Side-chain changes in a minibinder against holo-[acyl-carrier-protein] synthase

The surface covered by the binder consisted of a hydrophobic patch on the target's helices, a rim rich in arginine, and an exposed strand preceded by a loop. It belonged to holo-[acyl-carrier-protein] synthase from the Terrabacteria group, and the binder was a 69-residue minibinder. All structures here were predicted, and every judgment of binding was computed from them rather than measured.

Target sequence: MITGIGVDIVDLARFDRAITRTPKLVPRLFAESERDLPLHSLAARFAAKEAVIKALGRADVVRAIDIEVVSDEHGNPSLHLHGAVAELAAQRGIRHWHLTMTHDAGVACAFVVAETEDAR

Starting binder sequence: GKKRIKARIEKAIKVDEDGEPYPRYTIYVYWTKTPGDDILMEVYVGKNAYKDAKKAAKKLVKELNESQQ

Folding the sequences together gives this model.
């Protein structure tokens, strides 16, 4: 059963200005595995983090760094949650996260779906 | 150097799944020369949410304004 959906759009030029002006934002927003990526990939991952926050709705504490996008050996993205975000997802019985990301026309976009177990 | 980055805490009243209102505090950081270029950093909900958000925002501003040396 789908329990949450989130979408977010990030302006690439605005995001570029932010991390260029303040490189310390990168380690505050991104896990180590995410940090050495090109601008459009970082922006898409930031959109994914914001999309997860929207999909969760009510949360006690959510930090962007606790929402990690991990790519497999084929480049397929998946979500790895940490800290309080992971605990909240477990408490809600969320078993599956679905993520897609794209960039075009000067923006990055991410769509996220949270699912519980079927048949309830 | 001078503080070029600031934080703001945005309060929004949200409604939970039982229809009960609750405050949500979102920390954004922004640059004084281009305040519209803000970035969402953290979200706080719960009994101590504002107090915790204030502490986190002060820490974020201090860390981000330290020179990238």
């Amino acid at each position: 059963m789908i329990t949450g959906i989130g979408v977010d759009i990030v302006d690439l030029a605005r995001f570029d200005r932010a991390i260029t002006r303040t490189p310390k934002l990168v380690p505050r927003l991104f896990a180590e595995s995410e940090r050495d990526l090109p601008l459009h990939s970082l922006a898409a991952r930031f959109a994914a983090k914001e999309a997860v926050i929207k999909a969760l709705g009510r949360a006690d504490v959510v930090r962007a760094i606790d929402i990690e996008v991990v790519s497999d050996e084929h480049g397929n993205p998946s979500l790895h949650l940490h800290g309080a975000v992971a605990e909240l997802a477990a408490q809600r019985g969320i078993r599956h996260w679905h993520l897609t990301m794209t960039h075009d026309a000067g923006v990055a976009c991410a769509f996220v779906v949270a699912e519980t177990e079927d048949a309830r | 150097g001078k503080k070029r980055i600031k934080a703001r805490i945005e309060k929004a009243i949200k409604v939970d799944e039982d229809g009960e209102p609750y405050p949500r505090y979102t920390i954004y950081v922004y640059w004084t020369k281009t305040p519209g270029d803000d970035i969402l950093m953290e979200v706080y909900v719960g009994k101590n949410a504002y107090k915790d958000a204030k502490k986190a925002a002060k820490k974020l501003v201090k860390e981000l304004n330290e020179s990238q040396q």

In the starting model, the binder's third strand paired with the target's exposed strand, while binder I39 and M41 covered the hydrophobic patch. Acidic binder residues met the arginines around it. Each design was made from, and compared with, the best sequence so far, called the template.

The first design carried D52R, in the binder's helix, and ended up a far stronger binder in the prediction. The aspartate had made no steady contact with the target, whereas the arginine formed a salt bridge with target D60. Its length and positive charge probably suited this acidic spot on a largely basic surface. Binder E42 also gained a salt bridge with target R63, and binder V43 and V45 gained backbone hydrogen bonds to target V61 and D60. This design became the template.

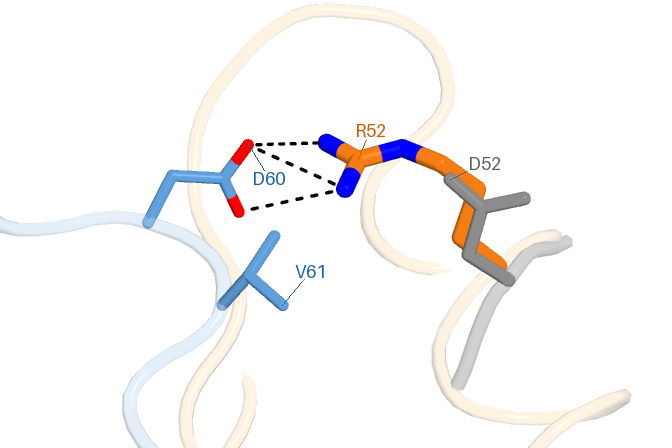
D52R beside target D60 and V61, with the old side chain in gray, the new one in orange and target residues in blue. These views use one predicted model apiece and draw its polar contacts as dashes; the description keeps to bonds found in a majority of the models.

The Y44A form was predicted to grip the target far less tightly. In the template, this tyrosine on the third strand lay against target V61; with alanine, the binder could not be placed with confidence. A methyl group probably left too little to support the pairing of the two strands. Y44 was retained.

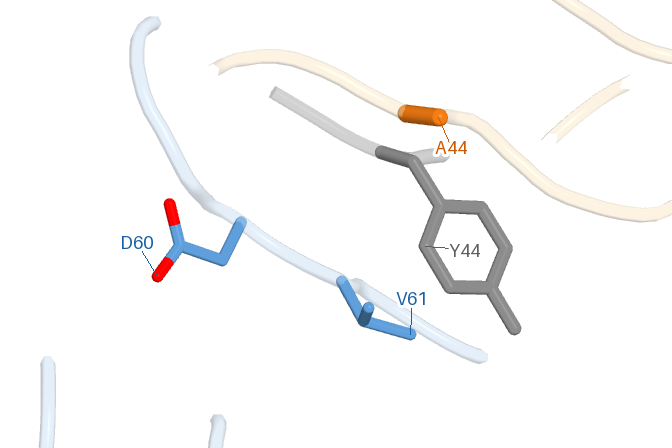
Y44A with target D60 and V61.

With M41V, also on the third strand, the template remained by far the better predicted binder. Methionine had reached target L25 and L29 in the hydrophobic patch, and the valine design gave no reliable model of the complex. Valine is also hydrophobic, but it is short and branched, and may have been unable to span the distance to these leucines.

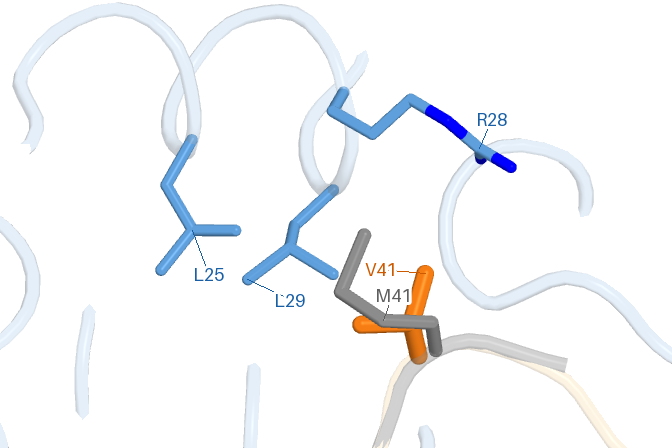
M41V near target L25, R28 and L29.

Following D37T and E63W together, predicted binding was greatly reduced. Binder D37, in the loop before the third strand, had rested against target R14 and formed salt bridges with R17 and R21, while binder E63, in the helix, had paired with target R28. No dependable binding position emerged for the mutant. Removing two negative charges from opposite the basic rim was a plausible cause, though the cost could not be divided between them.

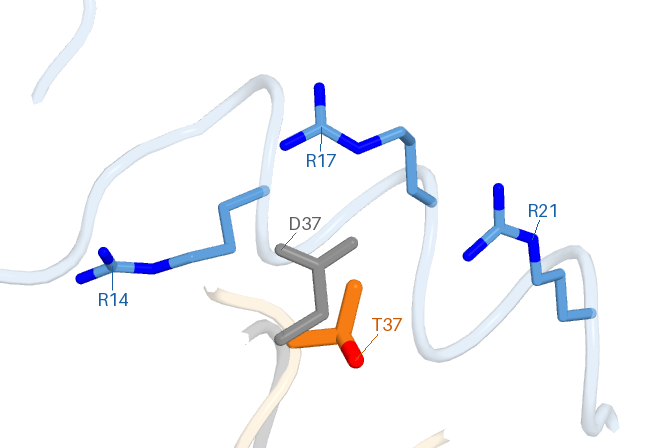
D37T facing target R14, R17 and R21.

The L60I mutant looked like an improvement in the calculations. Leucine at this position in the binder's helix had packed against target R28, whereas isoleucine only grazed it, so the contacts did not explain the gain. The two side chains share their size and hydrophobic character and differ in where they branch. L60I joined D52R in the template.

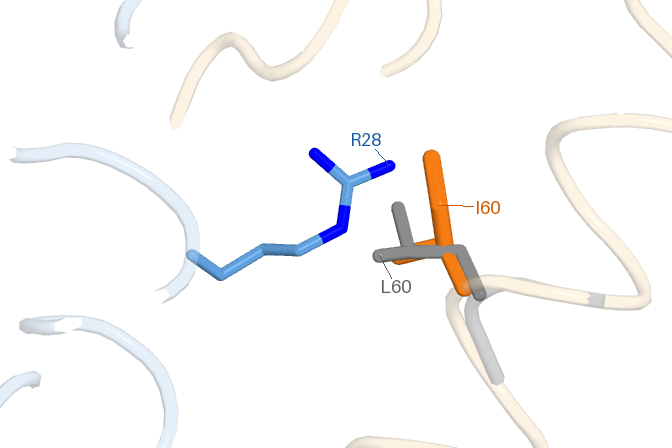
L60I next to target R28.

When the binder underwent R24G and E42V, its complex was expected to form far less readily. Binder R24, on the second strand, had no lasting target contact, but E42, on the third, had formed a salt bridge with target R28 and lain against R63. The mutant's placement was uncertain. Valine could not supply that charge pairing, and glycine tends to destabilize strands, so either mutation might have been responsible. Neither was kept.

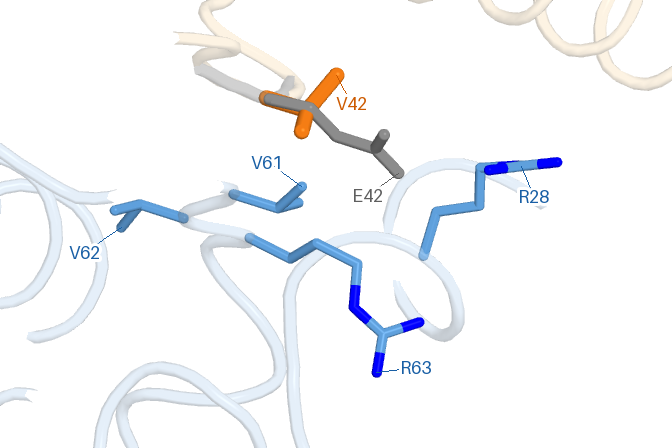
E42V among target R28, V61, V62 and R63.

Swapping in Y44F left a much weaker predicted binder. Phenylalanine packed against target V61 as tyrosine had, although elsewhere binder Y22 lost its hydrogen bond to the backbone of target R58. Together with Y44A, this suggested that the position needed the hydroxyl group as well as the ring. The contacts of residue 44 itself did not reveal why, and tyrosine stayed.

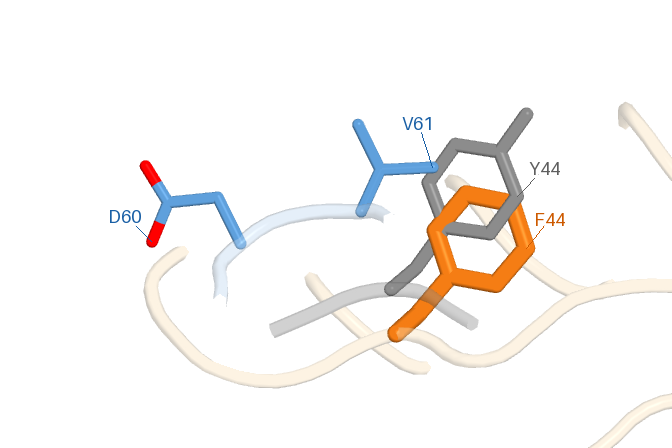
Y44F alongside target D60 and V61.

The D37Y form was computed to hold the target much less tightly. In the current template, the loop aspartate touched target R14 and made a salt bridge with R17; with tyrosine, no convincing complex was found. This single mutation showed that a change at position 37 could be costly by itself, probably because a bulky, neutral ring was a poor substitute for a small anion among arginines.

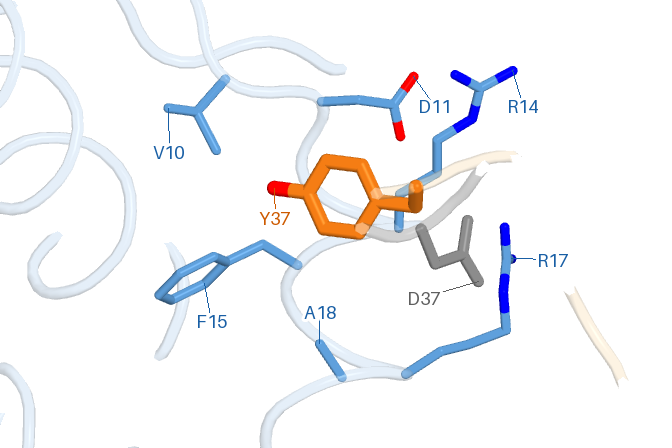
D37Y with nearby target residues, including R14, F15, R17 and A18.

Against a design combining E42D and S67N, the template was predicted to be much the better binder. The shorter acid at binder position 42 kept both the salt bridge with target R28 and the packing against R63. Near the binder's C terminus, serine had rested on target K24, which asparagine scarcely reached. Hydrogen bonds from binder Y22 to target R58 and from binder V43 to target V61 disappeared, and the one between binder V45 and target D60 was rearranged. Strand pairing may have suffered, but neither mutation could be singled out.

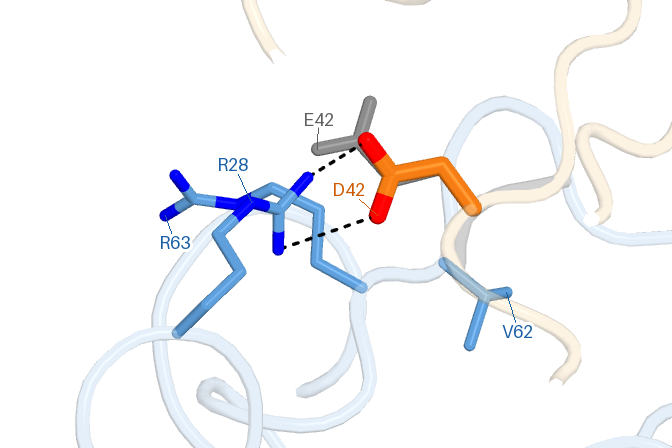
E42D near target R28, V62 and R63.

Following W31L and G36E, modelled binding was enhanced. On the binder's second strand, tryptophan had covered target A18, R21 and L25 and hydrogen-bonded to T22, whereas leucine touched only R21. In the binder's loop, glycine had just brushed target R14, and glutamate made a backbone hydrogen bond to it. Binder M41 gained a backbone hydrogen bond with target A64, and binder D37 and I39 gained packing against target R17 and L29, respectively, while binder L64 lost contact with target T22.

The smaller residue may have let the third strand settle more closely, and the added acid may have suited the basic rim, but neither was tested alone. Both mutations entered the template.

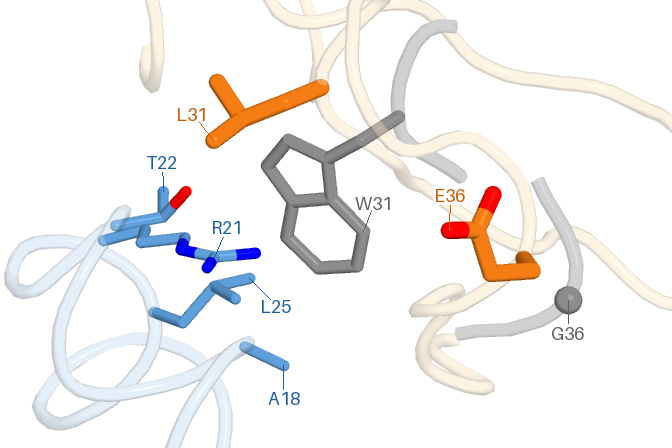
The W31L and G36E design, with target A18, R21, T22 and L25.

The mutant carrying Y22T and V43Y looked like a large step backward in the prediction. Binder Y22, on the second strand, had lain along target R58 and hydrogen-bonded to its backbone. Binder V43 had packed against target I53 while its backbone paired with V61 and V62. The mutant could not be positioned reliably. Threonine may have been too short for the first site, or tyrosine too large for the second.

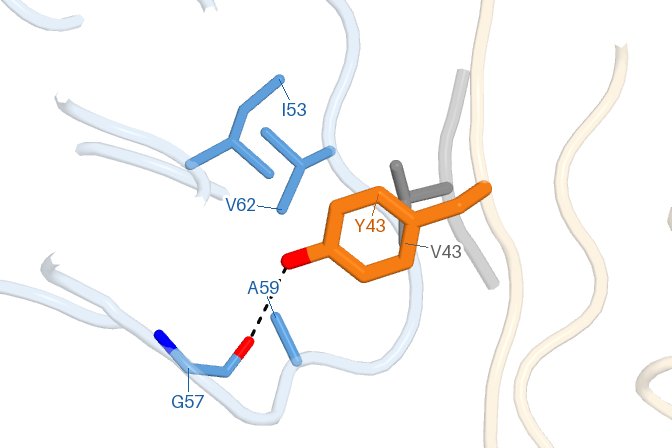
V43Y among target I53, G57, A59 and V62.

With Y22Q and D37Y, the complex was expected to form much less readily. These mutations removed the binder ring that lay on target R58 and the carboxylate that paired with target R17 and R21, and no trustworthy arrangement of the two proteins resulted. Since D37Y alone had been costly in an earlier template, the result said little about glutamine at position 22.

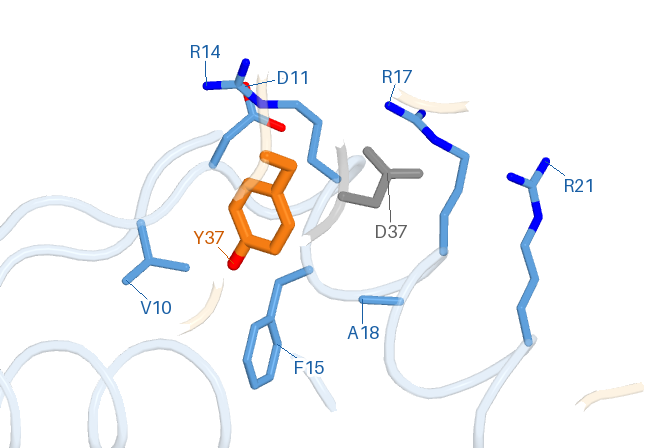
D37Y and surrounding target residues, including R14, R17 and R21.

With Q68D swapped in, the design was predicted to bind about as well as the template. Neither glutamine nor aspartate at this position in the binder's tail held a steady contact with the target. Extra negative charge apparently offered little without a partner, even against a basic surface. The template was left unchanged.

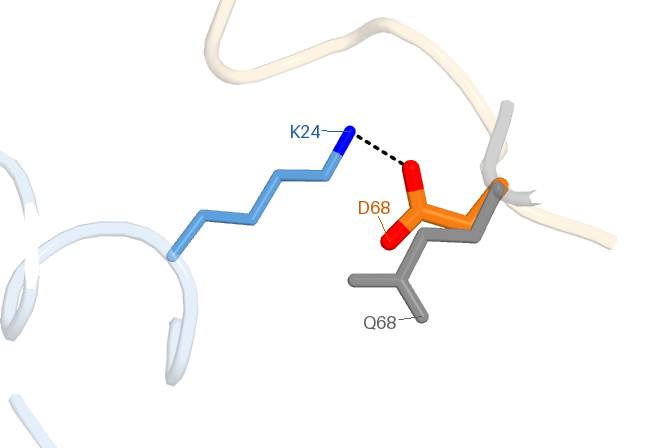
Q68D with target K24.

The D16K form had a far looser predicted grip on the target. Aspartate, on the binder's first strand, had made only glancing contact with target R58 in the template, although the two had formed a salt bridge in the starting model. The lysine design had no well-defined position on the target. Repulsion from R58 might have added to the loss of a favorable negative charge.

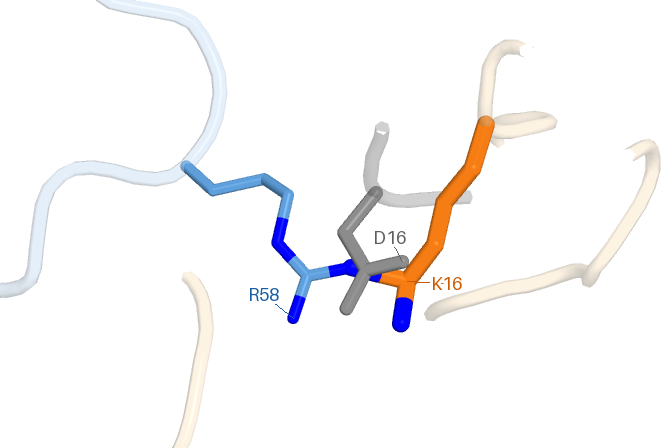
D16K beside target R58.

When D37L and I60R were introduced together, the template far outperformed the new design in computed binding. Binder D37 had paired with target R17 and R21, and binder I60 packed against target R28 in this template. The mutant's model was too uncertain to assign contacts. Leucine removed an acid from the basic rim, and arginine brought a positive charge near R28, so both were plausible liabilities.

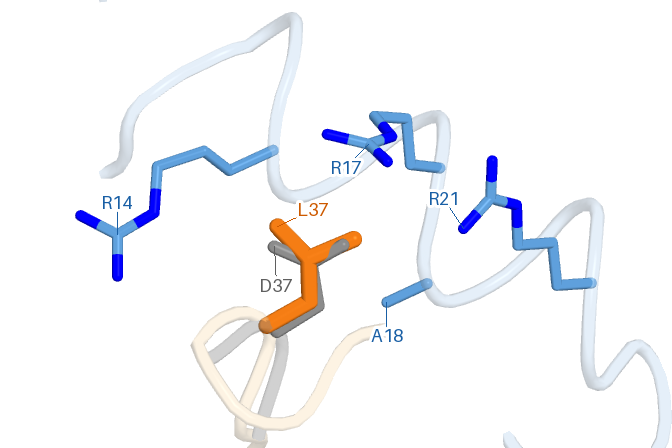
D37L facing target R14, R17, A18 and R21.

Following D38A, predicted binding fell sharply. This aspartate in the binder's loop had held target R14 through a salt bridge and a backbone hydrogen bond, whereas alanine made no persistent contact. Binder D37 picked up a salt bridge with target R14 but lost the one with R21, and binder E42 lost its bridge to target R63. New packing of binder L31 against target A18 and L25 did not compensate. The loop seemed to need both aspartates to serve the cluster of arginines, and D38 was kept.

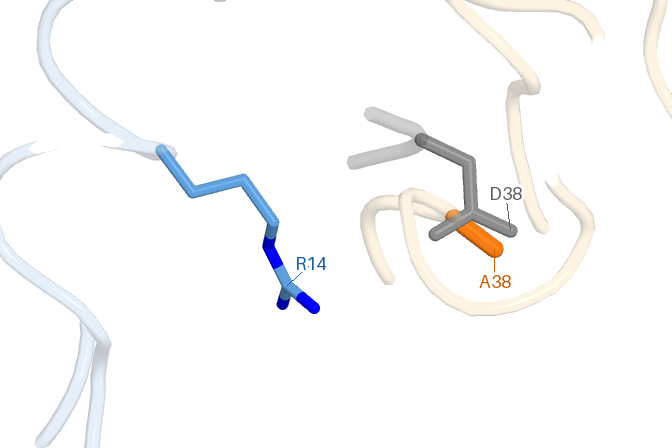
D38A next to target R14.

The R52N mutant appeared, by computation, to be a major setback. Asparagine in the binder's helix found no steady partner, so the salt bridge with target D60 was gone. Binder V43 lost its backbone bond with target V61, and binder V45 stopped packing against target D60 and changed its hydrogen bonding to it. This largely reversed the changes seen with D52R, suggesting that arginine had contributed more than the mere removal of an acid. R52 stayed.

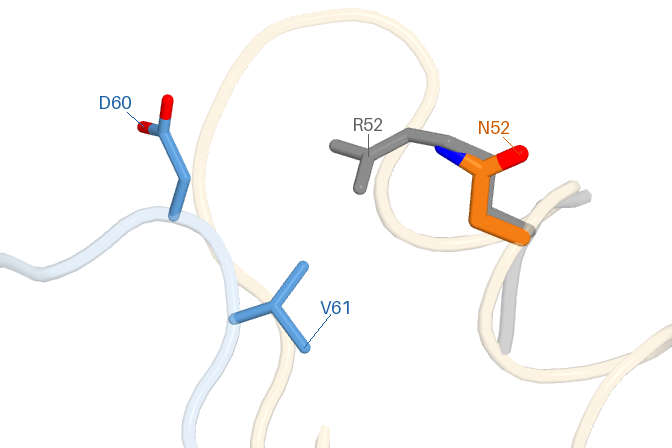
R52N near target D60 and V61.

After D16Y, the binder was expected to form its complex far less readily. Tyrosine packed against target R58, which aspartate had hardly touched, but binder V43 lost its backbone bond with target V61, and binder V45 lost its packing on target D60 while their hydrogen bond rearranged. Because lysine and tyrosine both fared poorly, the negative charge at position 16 probably mattered more than added contact.

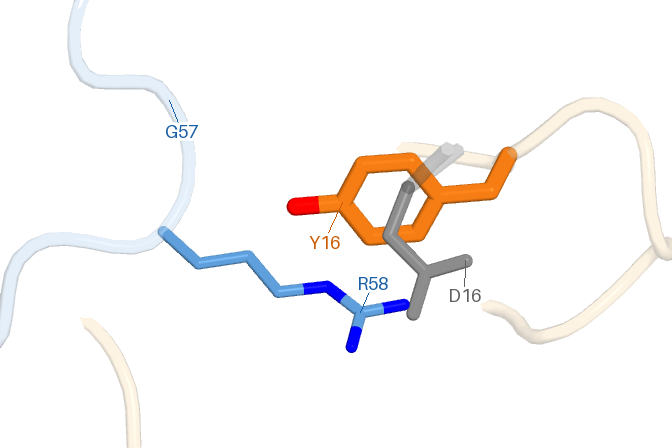
D16Y with target G57 and R58, the old binder laid onto the new pose.

Swapping in L40W and L64W gave a weaker predicted binder. On the third strand, leucine 40 had touched target I53, whereas tryptophan also reached target F46, K49, E50 and A64. In the binder's helix, tryptophan 64 added target T22 and R28 to the leucine's contacts with K24 and L25. Binder T34 gained contact with target R21, but binder I5, M41 and V43 lost their packing against target T22, L25 and I53, respectively. One or both large rings may have displaced neighbors that already fitted well, and the pair was not adopted.

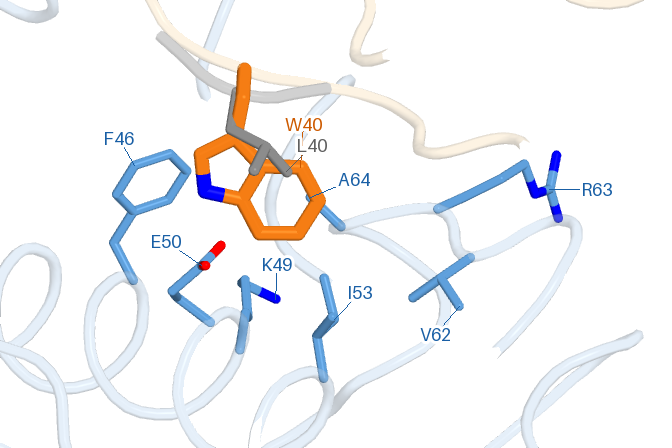
L40W among target residues including F46, K49, E50, I53 and A64.

The best design overall was therefore the template carrying W31L, G36E, D52R and L60I. Its interface was modelled with confidence, and it was predicted to bind far better than the starting sequence.

Final binder sequence: GKKRIKARIEKAIKVDEDGEPYPRYTIYVYLTKTPEDDILMEVYVGKNAYKRAKKAAKKIVKELNESQQ

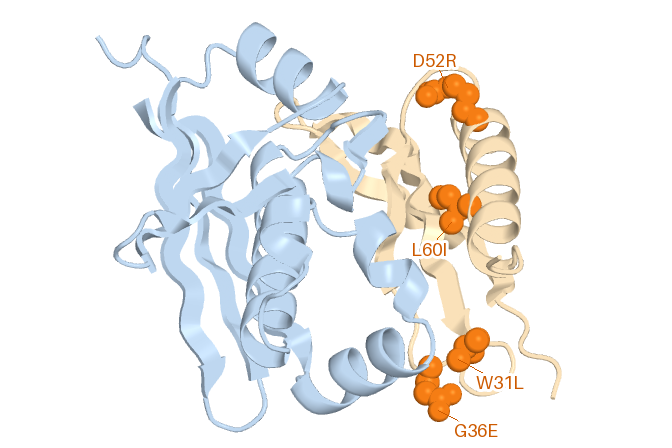
The whole final complex, with the target in pale blue, the binder in pale orange and side chains that differ from the start as orange spheres.

Against this target, the predictions favored a binder whose third strand hydrogen-bonded to the backbone of target V61, V62 and A64 and presented hydrophobic side chains at I39, L40, M41 and V43. The long methionine at 41 and the complete tyrosine at 44 were preferred to their smaller replacements. Around this core they favored matched charges: binder aspartates at 37 and 38 for target R14, R17 and R21, another at 16 near target R58, and an arginine at 52 for target D60. Isoleucine was preferred to leucine at binder position 60. Binder Y22, L31, E36, E42 and E63 also belonged to the best interface, although the evidence for each came only from paired mutations.

The changes to avoid, on these predictions, were removing acids that faced the arginine rim, shortening side chains that reached a partner, and adding aromatic bulk at the expense of existing packing or of the hydrogen bonds between the strands.